The target was a single-stranded DNA-binding protein from Actinomycetes.

Target sequence: MFETQVTVVGYVLTDPVVRETQNGHRVVNFRVVAASRRLDRDTGEWVDGDRFYATVNCWKRLADGVASALGKGDPVVATGRLRTRDYESGGQWRTVVELEANAIGLDLARGAPPEVPGMSRPRPGSERGLVSVPGG

Starting binder sequence: NEEEGVQEELEESEELLERAFALLKRMAKKDPDGAVERLARLLSKKGNVDVERLREMFKEAAKSDEAMFWFAFQMHIYLGNEGIKELLAQ

A model of the two together, with the target as the first chain:
């Protein structure tokens, strides 16, 4: 078996979107962004490295969990199979990196981004989850 | 058609984020007060803005590329693609 298993540590860039496949199965996807740091050999300082973007695809129970619990800005750890998919857009072929996720969790070591002063960040499931404790 | 539109929108978000990061990084060096004023104006269309706290957030963001990218990411959360397009257009 020659699958590429990876773990991505990053942030949810787009709110999860629920879709239905041609076969009638639910899938939830979102974009994830991860940034790296690298040591600049000339200065000895850590500088911004490459950024990694991928589309995360979620199925079955994971899709339900993501749709109810994740939103743009959330720090996540996602593990699964990495693949590429070609598609045509605007007359040009493009390649998207996809992660077929096995599991996704919140990255508890990374705090949520500070809120913009005077504005509240919406959360998925906000009608029920305003002050609720997860799990319940 | 619909799938192409969704994937294009997803990829547009990352492009807009990168462009916002580059712009805000340049403005931090060239016109930091102008950056704060533009952001405050755009954010005020979405809700109340504490401009002095926003200025402090931007000042902290200007200390490193990583901090500025994180700040640009936050602005993208609140402004959305349309707001970031407006930011880029001046």
């Amino acid at each position: 078996m020659f699958e590429t298993q990876v773990t991505v540590v990053g942030y949810v860039l787009t709110d999860p979107v629920v879709r239905e496949t041609q076969n009638g199965h639910r899938v939830v996807n979102f974009r994830v962004v991860a940034a790296s740091r690298r040591l600049d050999r000339d200065t000895g300082e850590w500088v911004d490295g490459d950024r990694f973007y991928a589309t995360v695809n979620c199925w079955k129970r994971l899709a339900d969990g993501v749709a109810s619990a994740l939103g743009k800005g959330d720090p996540v750890v996602a593990t699964g199979r990495l693949r590429t998919r070609d598609y045509e857009s605007g007359g040009q072929w493009r390649t998207v990196v996809e992660l077929e996720a096995n599991a996704i969790g919140l990255d508890l070591a990374r705090g949520a981004p500070p809120e913009v002063p005077g504005m509240s960040r919406p959360r998925p499931g906000s009608e029920r989850g305003l002050v609720s404790v997860p799990g319940g | 058609n619909e799938e192409e539109g969704v994937q294009e929108e997803l990829e547009e978000s990352e492009e807009l984020l990168e462009r916002a990061f580059a712009l805000l990084k340049r403005m931090a060096k060239k016109d930091p007060d102008g950056a704060v004023e533009r952001l405050a104006r755009l954010l005020s269309k979405k809700g109340n803005v504490d401009v002095e706290r926003l200025r402090e957030m931007f000042k902290e963001a200007a200390k490193s590329d990583e901090a500025m990218f994180w700040f640009a990411f936050q602005m993208h959360i609140y402004l959305g693609n349309e707001g970031i397009k407006e930011l880029l257009a001046q």

Every structure and effect reported here came from computational prediction of the interface, not from measurement.

## Trial 1: Glu14

Binder glutamate 14, which formed a salt bridge with target Arg31 and lay against Tyr53, was changed to glutamine. Predicted binding was better than for the starting design, and the variant became the parent for further mutation. Gln14 kept both partners, now hydrogen bonding to Arg31. The contacts did not explain why a neutral amide was preferred.

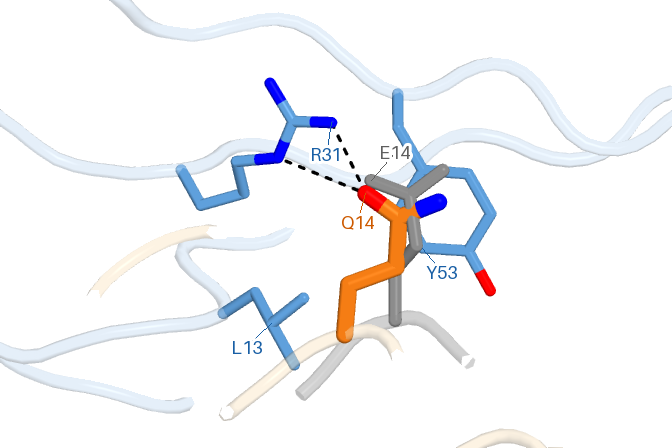
Glutamate 14 to glutamine, with the old side chain gray, the new one orange, and target Leu13, Arg31 and Tyr53 blue. Throughout, dashed lines are the polar contacts of just the one model drawn; only those that persist from model to model count as bonds in the text.

## Trial 2: Gln14 and Lys46

Binder glutamine 14, beside target Arg31 and Tyr53, was changed to tyrosine, and lysine 46, against target Met119, to asparagine. The variant's predicted binding fell far short of the parent's. The binder could not be placed reliably, so the cause remained unknown.

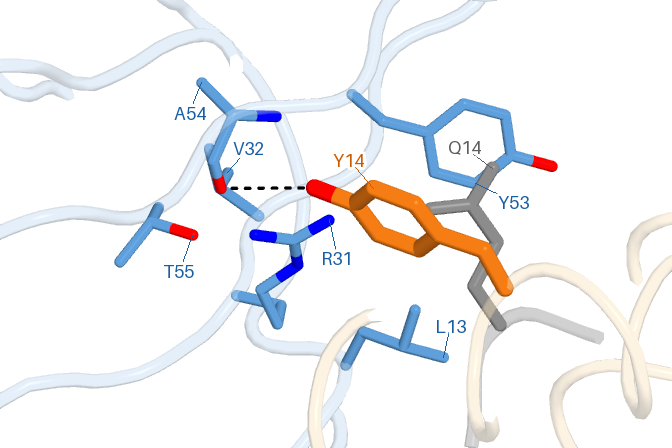
Glutamine 14 to tyrosine, with target Leu13, Arg31, Tyr53 and Thr55.

## Trial 3: Lys46 and Phe73

Binder lysine 46 and phenylalanine 73 were both changed to leucine. The lysine had touched target Met119, and the ring target Tyr11, Leu13, Val33 and Gly73. The pair was expected to lower affinity. Leu46 still met Met119, whereas Leu73 lost Tyr11 and Val33 and gained target Lys72, suggesting poorer coverage of a hydrophobic patch.

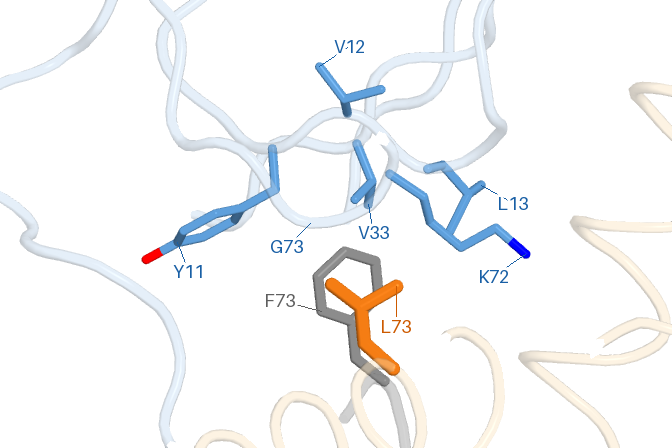
Phenylalanine 73 to leucine, with target Tyr11, Leu13, Val33 and Lys72.

## Trial 4: Trp70 and Ile77

Binder tryptophan 70, against target Tyr11, was changed to methionine, and isoleucine 77, among target Lys72, Gly73, Arg121 and Pro122, to arginine. When both were introduced, modelled binding weakened. Met70 retained Tyr11, but Arg77 lay near target Arg121 and Arg123. Charge repulsion was a plausible cause, as was loss of the large indole.

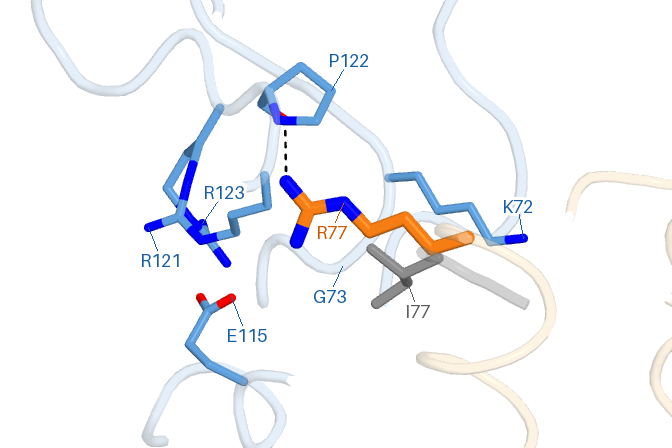
Isoleucine 77 to arginine, with target Lys72, Arg121 and Arg123.

## Trial 5: Leu10 and Gln74

Binder leucine 10, touching target Thr14 and Arg31, was changed to phenylalanine, and glutamine 74, touching target Pro113, to threonine. With both applied, predicted binding rose sharply, and the variant became the parent. Phe10 kept the old contacts and also reached target Val17, Asn29, Phe30 and Thr55, while Thr74 only grazed the target loop around Pro113. The ring's broader packing across the strands probably drove the gain, although neither mutation was tested alone.

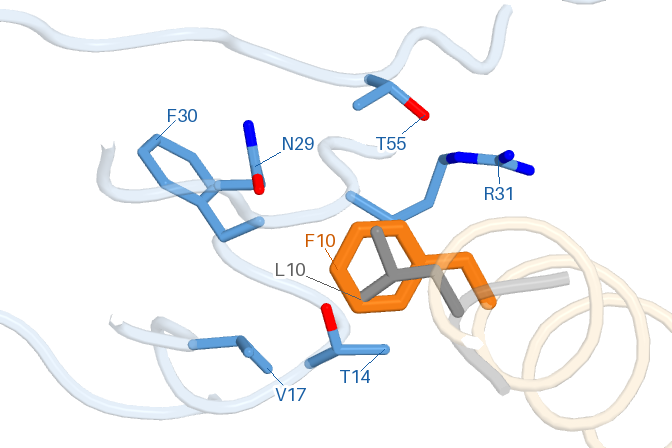
Leucine 10 to phenylalanine, with target Thr14, Val17, Asn29, Phe30, Arg31 and Thr55.

## Trial 6: Arg53 and Phe69

Binder arginine 53, on target Pro117, was changed to tryptophan, and phenylalanine 69, on target Val33 and Arg51, to glutamine. Against the parent, the prediction was far worse. Trp53 added contact with target Val116, while Gln69 exchanged the ring's packing for a hydrogen bond to target Asp48. That bond may have compensated poorly for lost nonpolar burial, though the tryptophan could also have contributed.

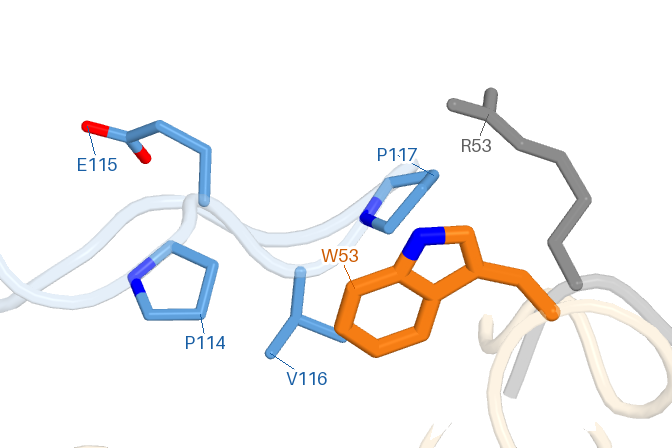
Arginine 53 to tryptophan, with target Val116 and Pro117.

## Trial 7: Glu18

Binder glutamate 18, which made a salt bridge to target Arg51 and a hydrogen bond to target Tyr53, was changed to phenylalanine. In predicted binding, the variant greatly underperformed the parent. Phe18 found no stable partner, and binder Phe21 also lost Arg51. The site appeared to need polar interactions that a phenyl ring could not supply.

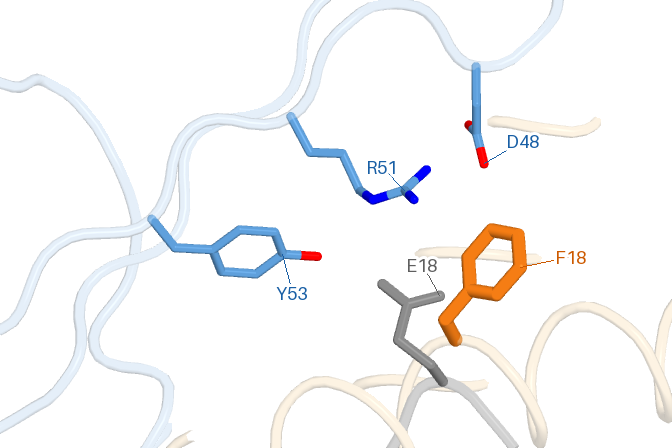
Glutamate 18 to phenylalanine, with target Asp48, Arg51 and Tyr53.

## Trial 8: Phe10 and His76

Binder phenylalanine 10, spread over the strands around target Phe30, was changed to methionine, and histidine 76, in marginal contact with target Leu13 and Lys72, to tyrosine. These mutations were expected to reduce affinity. Tyr76 settled against Leu13, but Met10 no longer reached target Thr14 or Val17. A flexible chain probably filled this site less well than a flat ring.

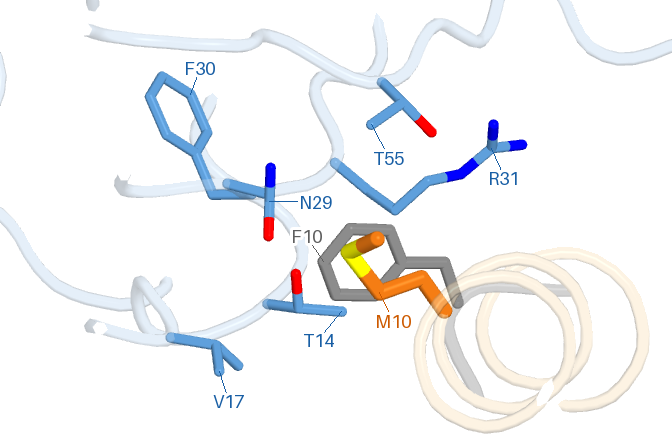
Phenylalanine 10 to methionine, with target Thr14, Val17, Phe30 and Arg31.

## Trial 9: Tyr78

Binder tyrosine 78 was changed to phenylalanine. It had nestled in the target loop from Glu115 to Pro122, hydrogen bonding to the Val116 backbone. When the hydroxyl was removed, predicted binding was essentially unchanged, and the parent was retained. Phe78 lost the bond but kept most of the packing, implying that the hydroxyl added little.

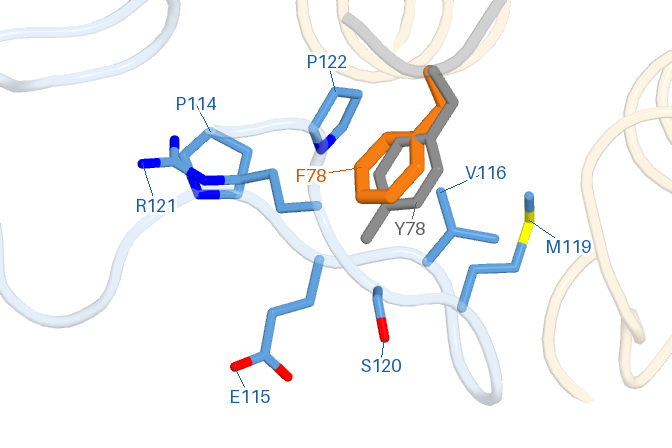
Tyrosine 78 to phenylalanine, with target Glu115, Val116, Met119, Arg121 and Pro122.

## Trial 10: Arg53 and Phe73

Binder arginine 53, against target Pro117, was changed to phenylalanine, and phenylalanine 73, against target Tyr11, Leu13 and Gly73, to leucine. With both applied, computed binding dropped steeply. Each position kept its partners, so the local contacts did not explain the loss. Elsewhere, binder Leu43 lost target Val116, and binder Tyr78 lost target Glu115 and Pro122, perhaps reflecting a displaced loop.

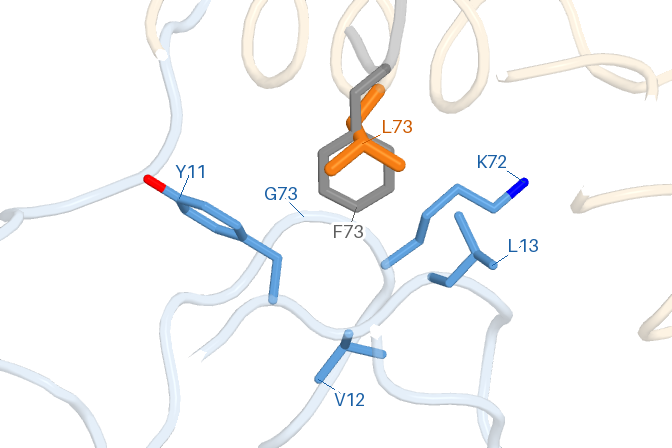
Phenylalanine 73 to leucine, with target Tyr11, Leu13 and Gly73.

## Trial 11: Gln14

Binder glutamine 14, hydrogen bonded to target Arg31 and resting on Tyr53, was changed to histidine. The prediction was worse than for the parent. His14 preserved both interactions, but binder Gln7 lost its own hydrogen bond to Arg31. The rigid ring may have disturbed the polar network around that arginine.

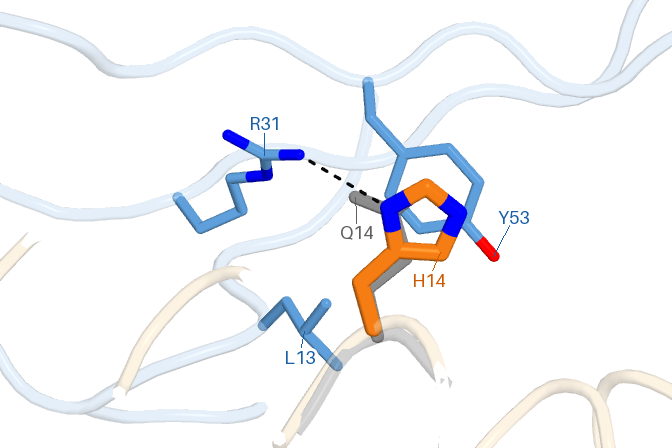
Glutamine 14 to histidine, with target Leu13, Arg31 and Tyr53.

## Trial 12: Glu18 and Lys46

Binder glutamate 18, paired with target Arg51 and Tyr53, was changed to serine, and lysine 46, which brushed target Met119, to arginine. The variant's modelled binding lagged far behind the parent's. Arg46 remained peripheral, while Ser18 made no lasting contact. Being short and uncharged, serine probably could not replace the carboxylate, in keeping with trial 7.

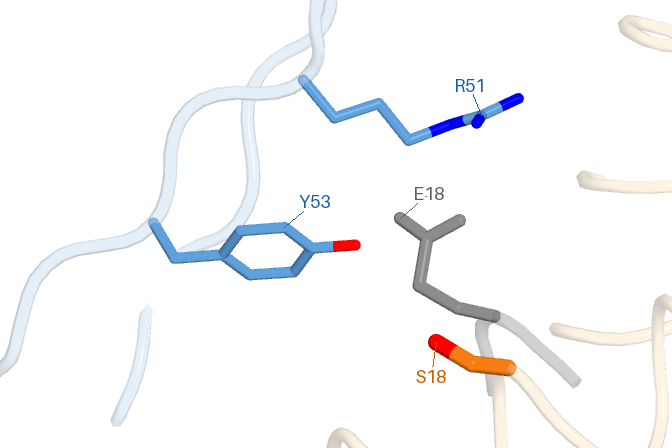
Glutamate 18 to serine, with target Arg51 and Tyr53.

## Trial 13: Met57 and Thr74

Binder methionine 57, on target Pro114, was changed to alanine, and threonine 74, which skimmed the same loop, back to glutamine. The pair was expected to leave affinity intact and was not carried forward. Ala57 touched target Pro117, and Gln74 took up Pro114. Barring compensation between them, this suggested that the gain in trial 5 owed more to binder Phe10 than to Thr74.

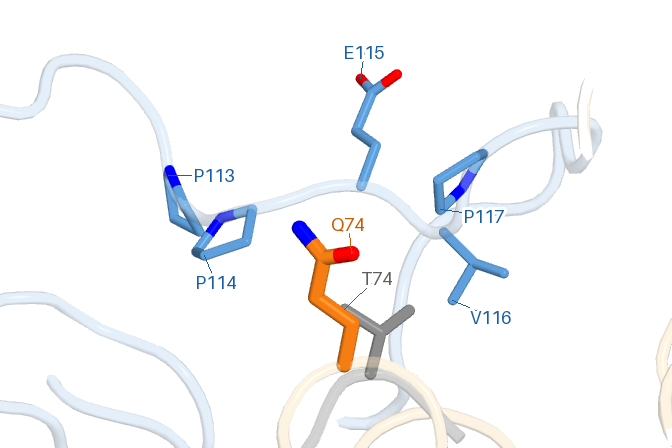
Threonine 74 to glutamine, with target Pro113, Pro114 and Val116.

## Trial 14: Asp65 and Glu66

Binder aspartate 65 was changed to proline and glutamate 66 to tyrosine. Both acids had lain near target Asp48; Glu66 also made a backbone hydrogen bond to it and a salt bridge to target Arg37. When the mutations were introduced, predicted binding improved, and the variant became the parent.

Pro65 rested against target Trp46, Val47 and Asp48, and Tyr66 against target Ala35, Ser36 and Arg37, while binder Lys25 gained a salt bridge to Asp48. Relief of repulsion and added packing probably outweighed the lost polar bonds, but the share of each mutation was unresolved.

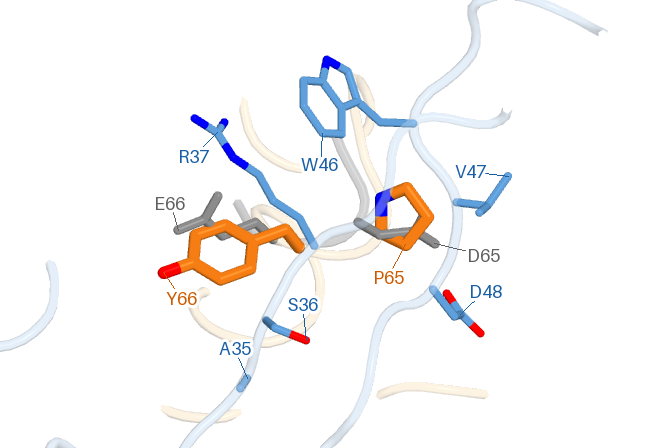
Aspartate 65 to proline and glutamate 66 to tyrosine, with target Ala35, Arg37, Trp46 and Asp48.

## Trial 15: Leu24 and Arg53

Binder leucine 24, which had no consistent target partner, was changed to phenylalanine, and arginine 53, on target Pro117, to lysine. With both applied, predicted binding stayed flat, and the parent was kept. Phe24 remained off the interface and Lys53 still met Pro117, presumably because its aliphatic stem served as well as arginine's.

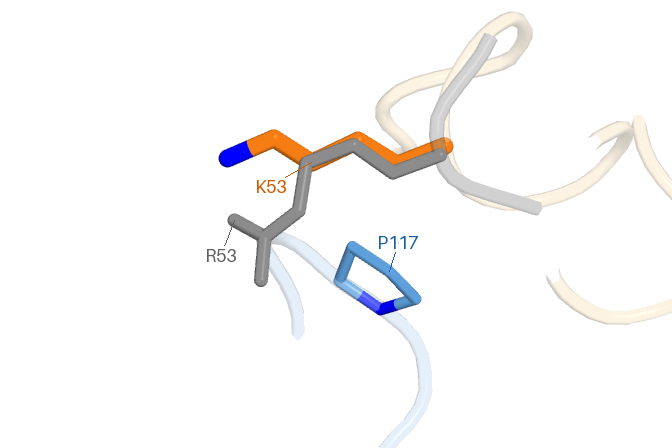
Arginine 53 to lysine, with target Pro117.

## Trial 16: Gln7 and Asn48

Binder glutamine 7, hydrogen bonded to target Arg31, Thr55 and Glu98, was changed to glutamate, and asparagine 48, at the fringe of target Pro117 to Met119, to proline. Variant and parent were predicted to be equivalent, and the parent stood. Glu7 formed a salt bridge with Arg31 and kept Thr55 but lost Glu98, possibly an even exchange. Pro48 made only glancing contact with Met119.

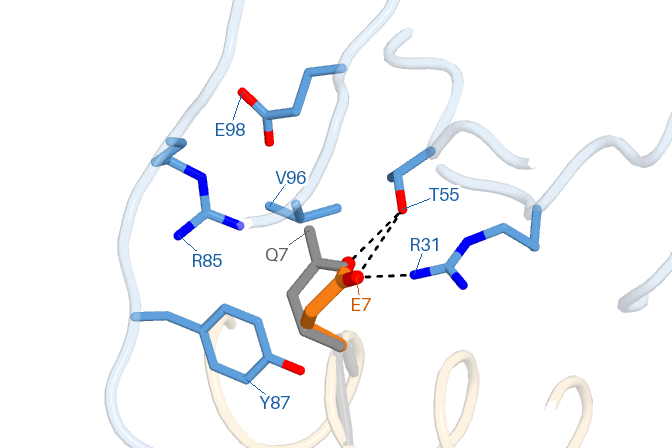
Glutamine 7 to glutamate, with target Arg31, Thr55, Tyr87 and Glu98.

## Trial 17: Arg53 and Phe73

Binder arginine 53, on target Pro117, was changed to tyrosine, and phenylalanine 73, spanning target Tyr11, Leu13, Val33, Gly73 and Pro113, to valine. The variant's predicted binding fell far below the parent's. The new tyrosine kept Pro117, but Val73 reached only Tyr11. Valine was probably too short for this patch, although a penalty from the tyrosine could not be excluded.

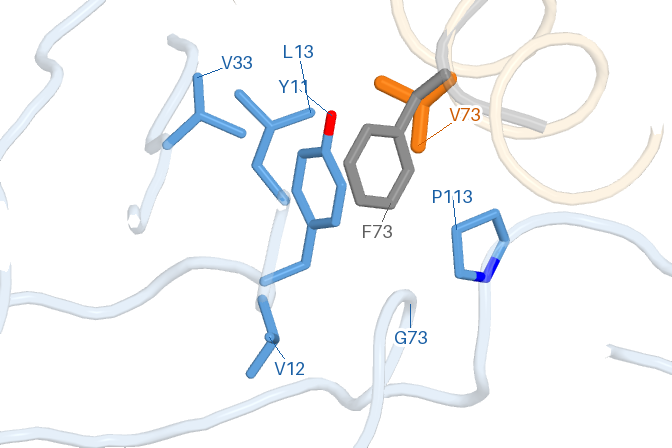
Phenylalanine 73 to valine, with target Tyr11, Leu13, Val33 and Pro113.

## Trial 18: Arg53 and Tyr78

Binder arginine 53, on target Pro117, was changed to histidine, and tyrosine 78, set into the same loop, to arginine. The mutations were expected to preserve affinity and were not adopted. His53 retained Pro117. Arg78 gave up most of the ring's contacts but kept target Met119 and formed a salt bridge with target Glu115, which may have offset the loss.

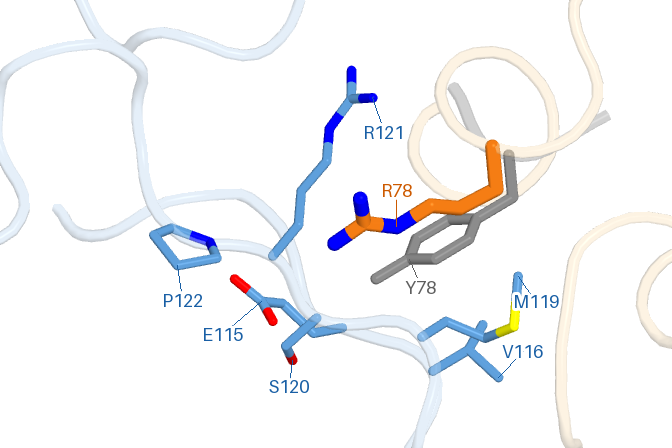
Tyrosine 78 to arginine, with target Glu115, Val116, Met119 and Arg121.

## What the predictions favored

The best design was that of trial 14, predicted to bind far better than the start. It carried leucine 10 to phenylalanine, glutamate 14 to glutamine, aspartate 65 to proline, glutamate 66 to tyrosine and glutamine 74 to threonine.

Final binder sequence: NEEEGVQEEFEESQELLERAFALLKRMAKKDPDGAVERLARLLSKKGNVDVERLREMFKEAAKSPYAMFWFAFTMHIYLGNEGIKELLAQ

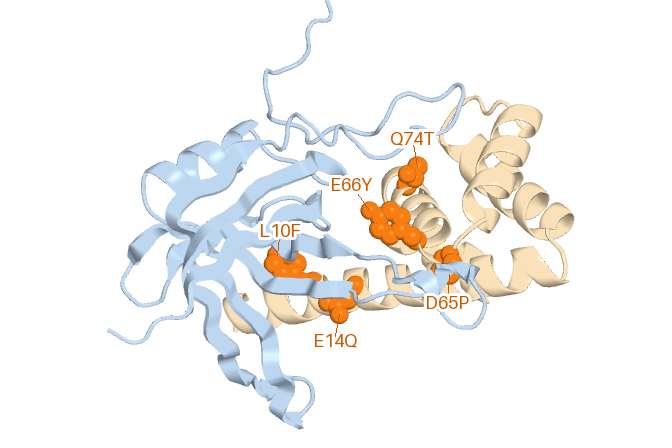
The final complex, with the target pale blue, the binder pale orange, and side chains that differ from the start as orange spheres.

The binder's first and fourth helices carried most of the modelled interface. On the first, the predictions favored a broad aromatic ring at position 10, glutamine at 14 beside target Arg31, and glutamate at 18 to engage target Arg51 and Tyr53. On the fourth, they favored phenylalanines at 69 and 73 over the hydrophobic surface around target Val33, and uncharged packing residues, proline and tyrosine, at 65 and 66. Of these preferences, only those at 14 and 18 were supported by single mutations.

Binder positions 57, 74 and 78, facing the target's proline-rich loop, appeared more permissive. Binder position 53 tolerated lysine or histidine; larger aromatics there accompanied large losses, but always alongside removal of Phe69 or Phe73. The predictions argued against replacing those rings with smaller side chains, removing the carboxylate at 18, putting a ring at 14, or placing like charges together, whether acids near target Asp48 or an arginine at 77 near target Arg121 and Arg123.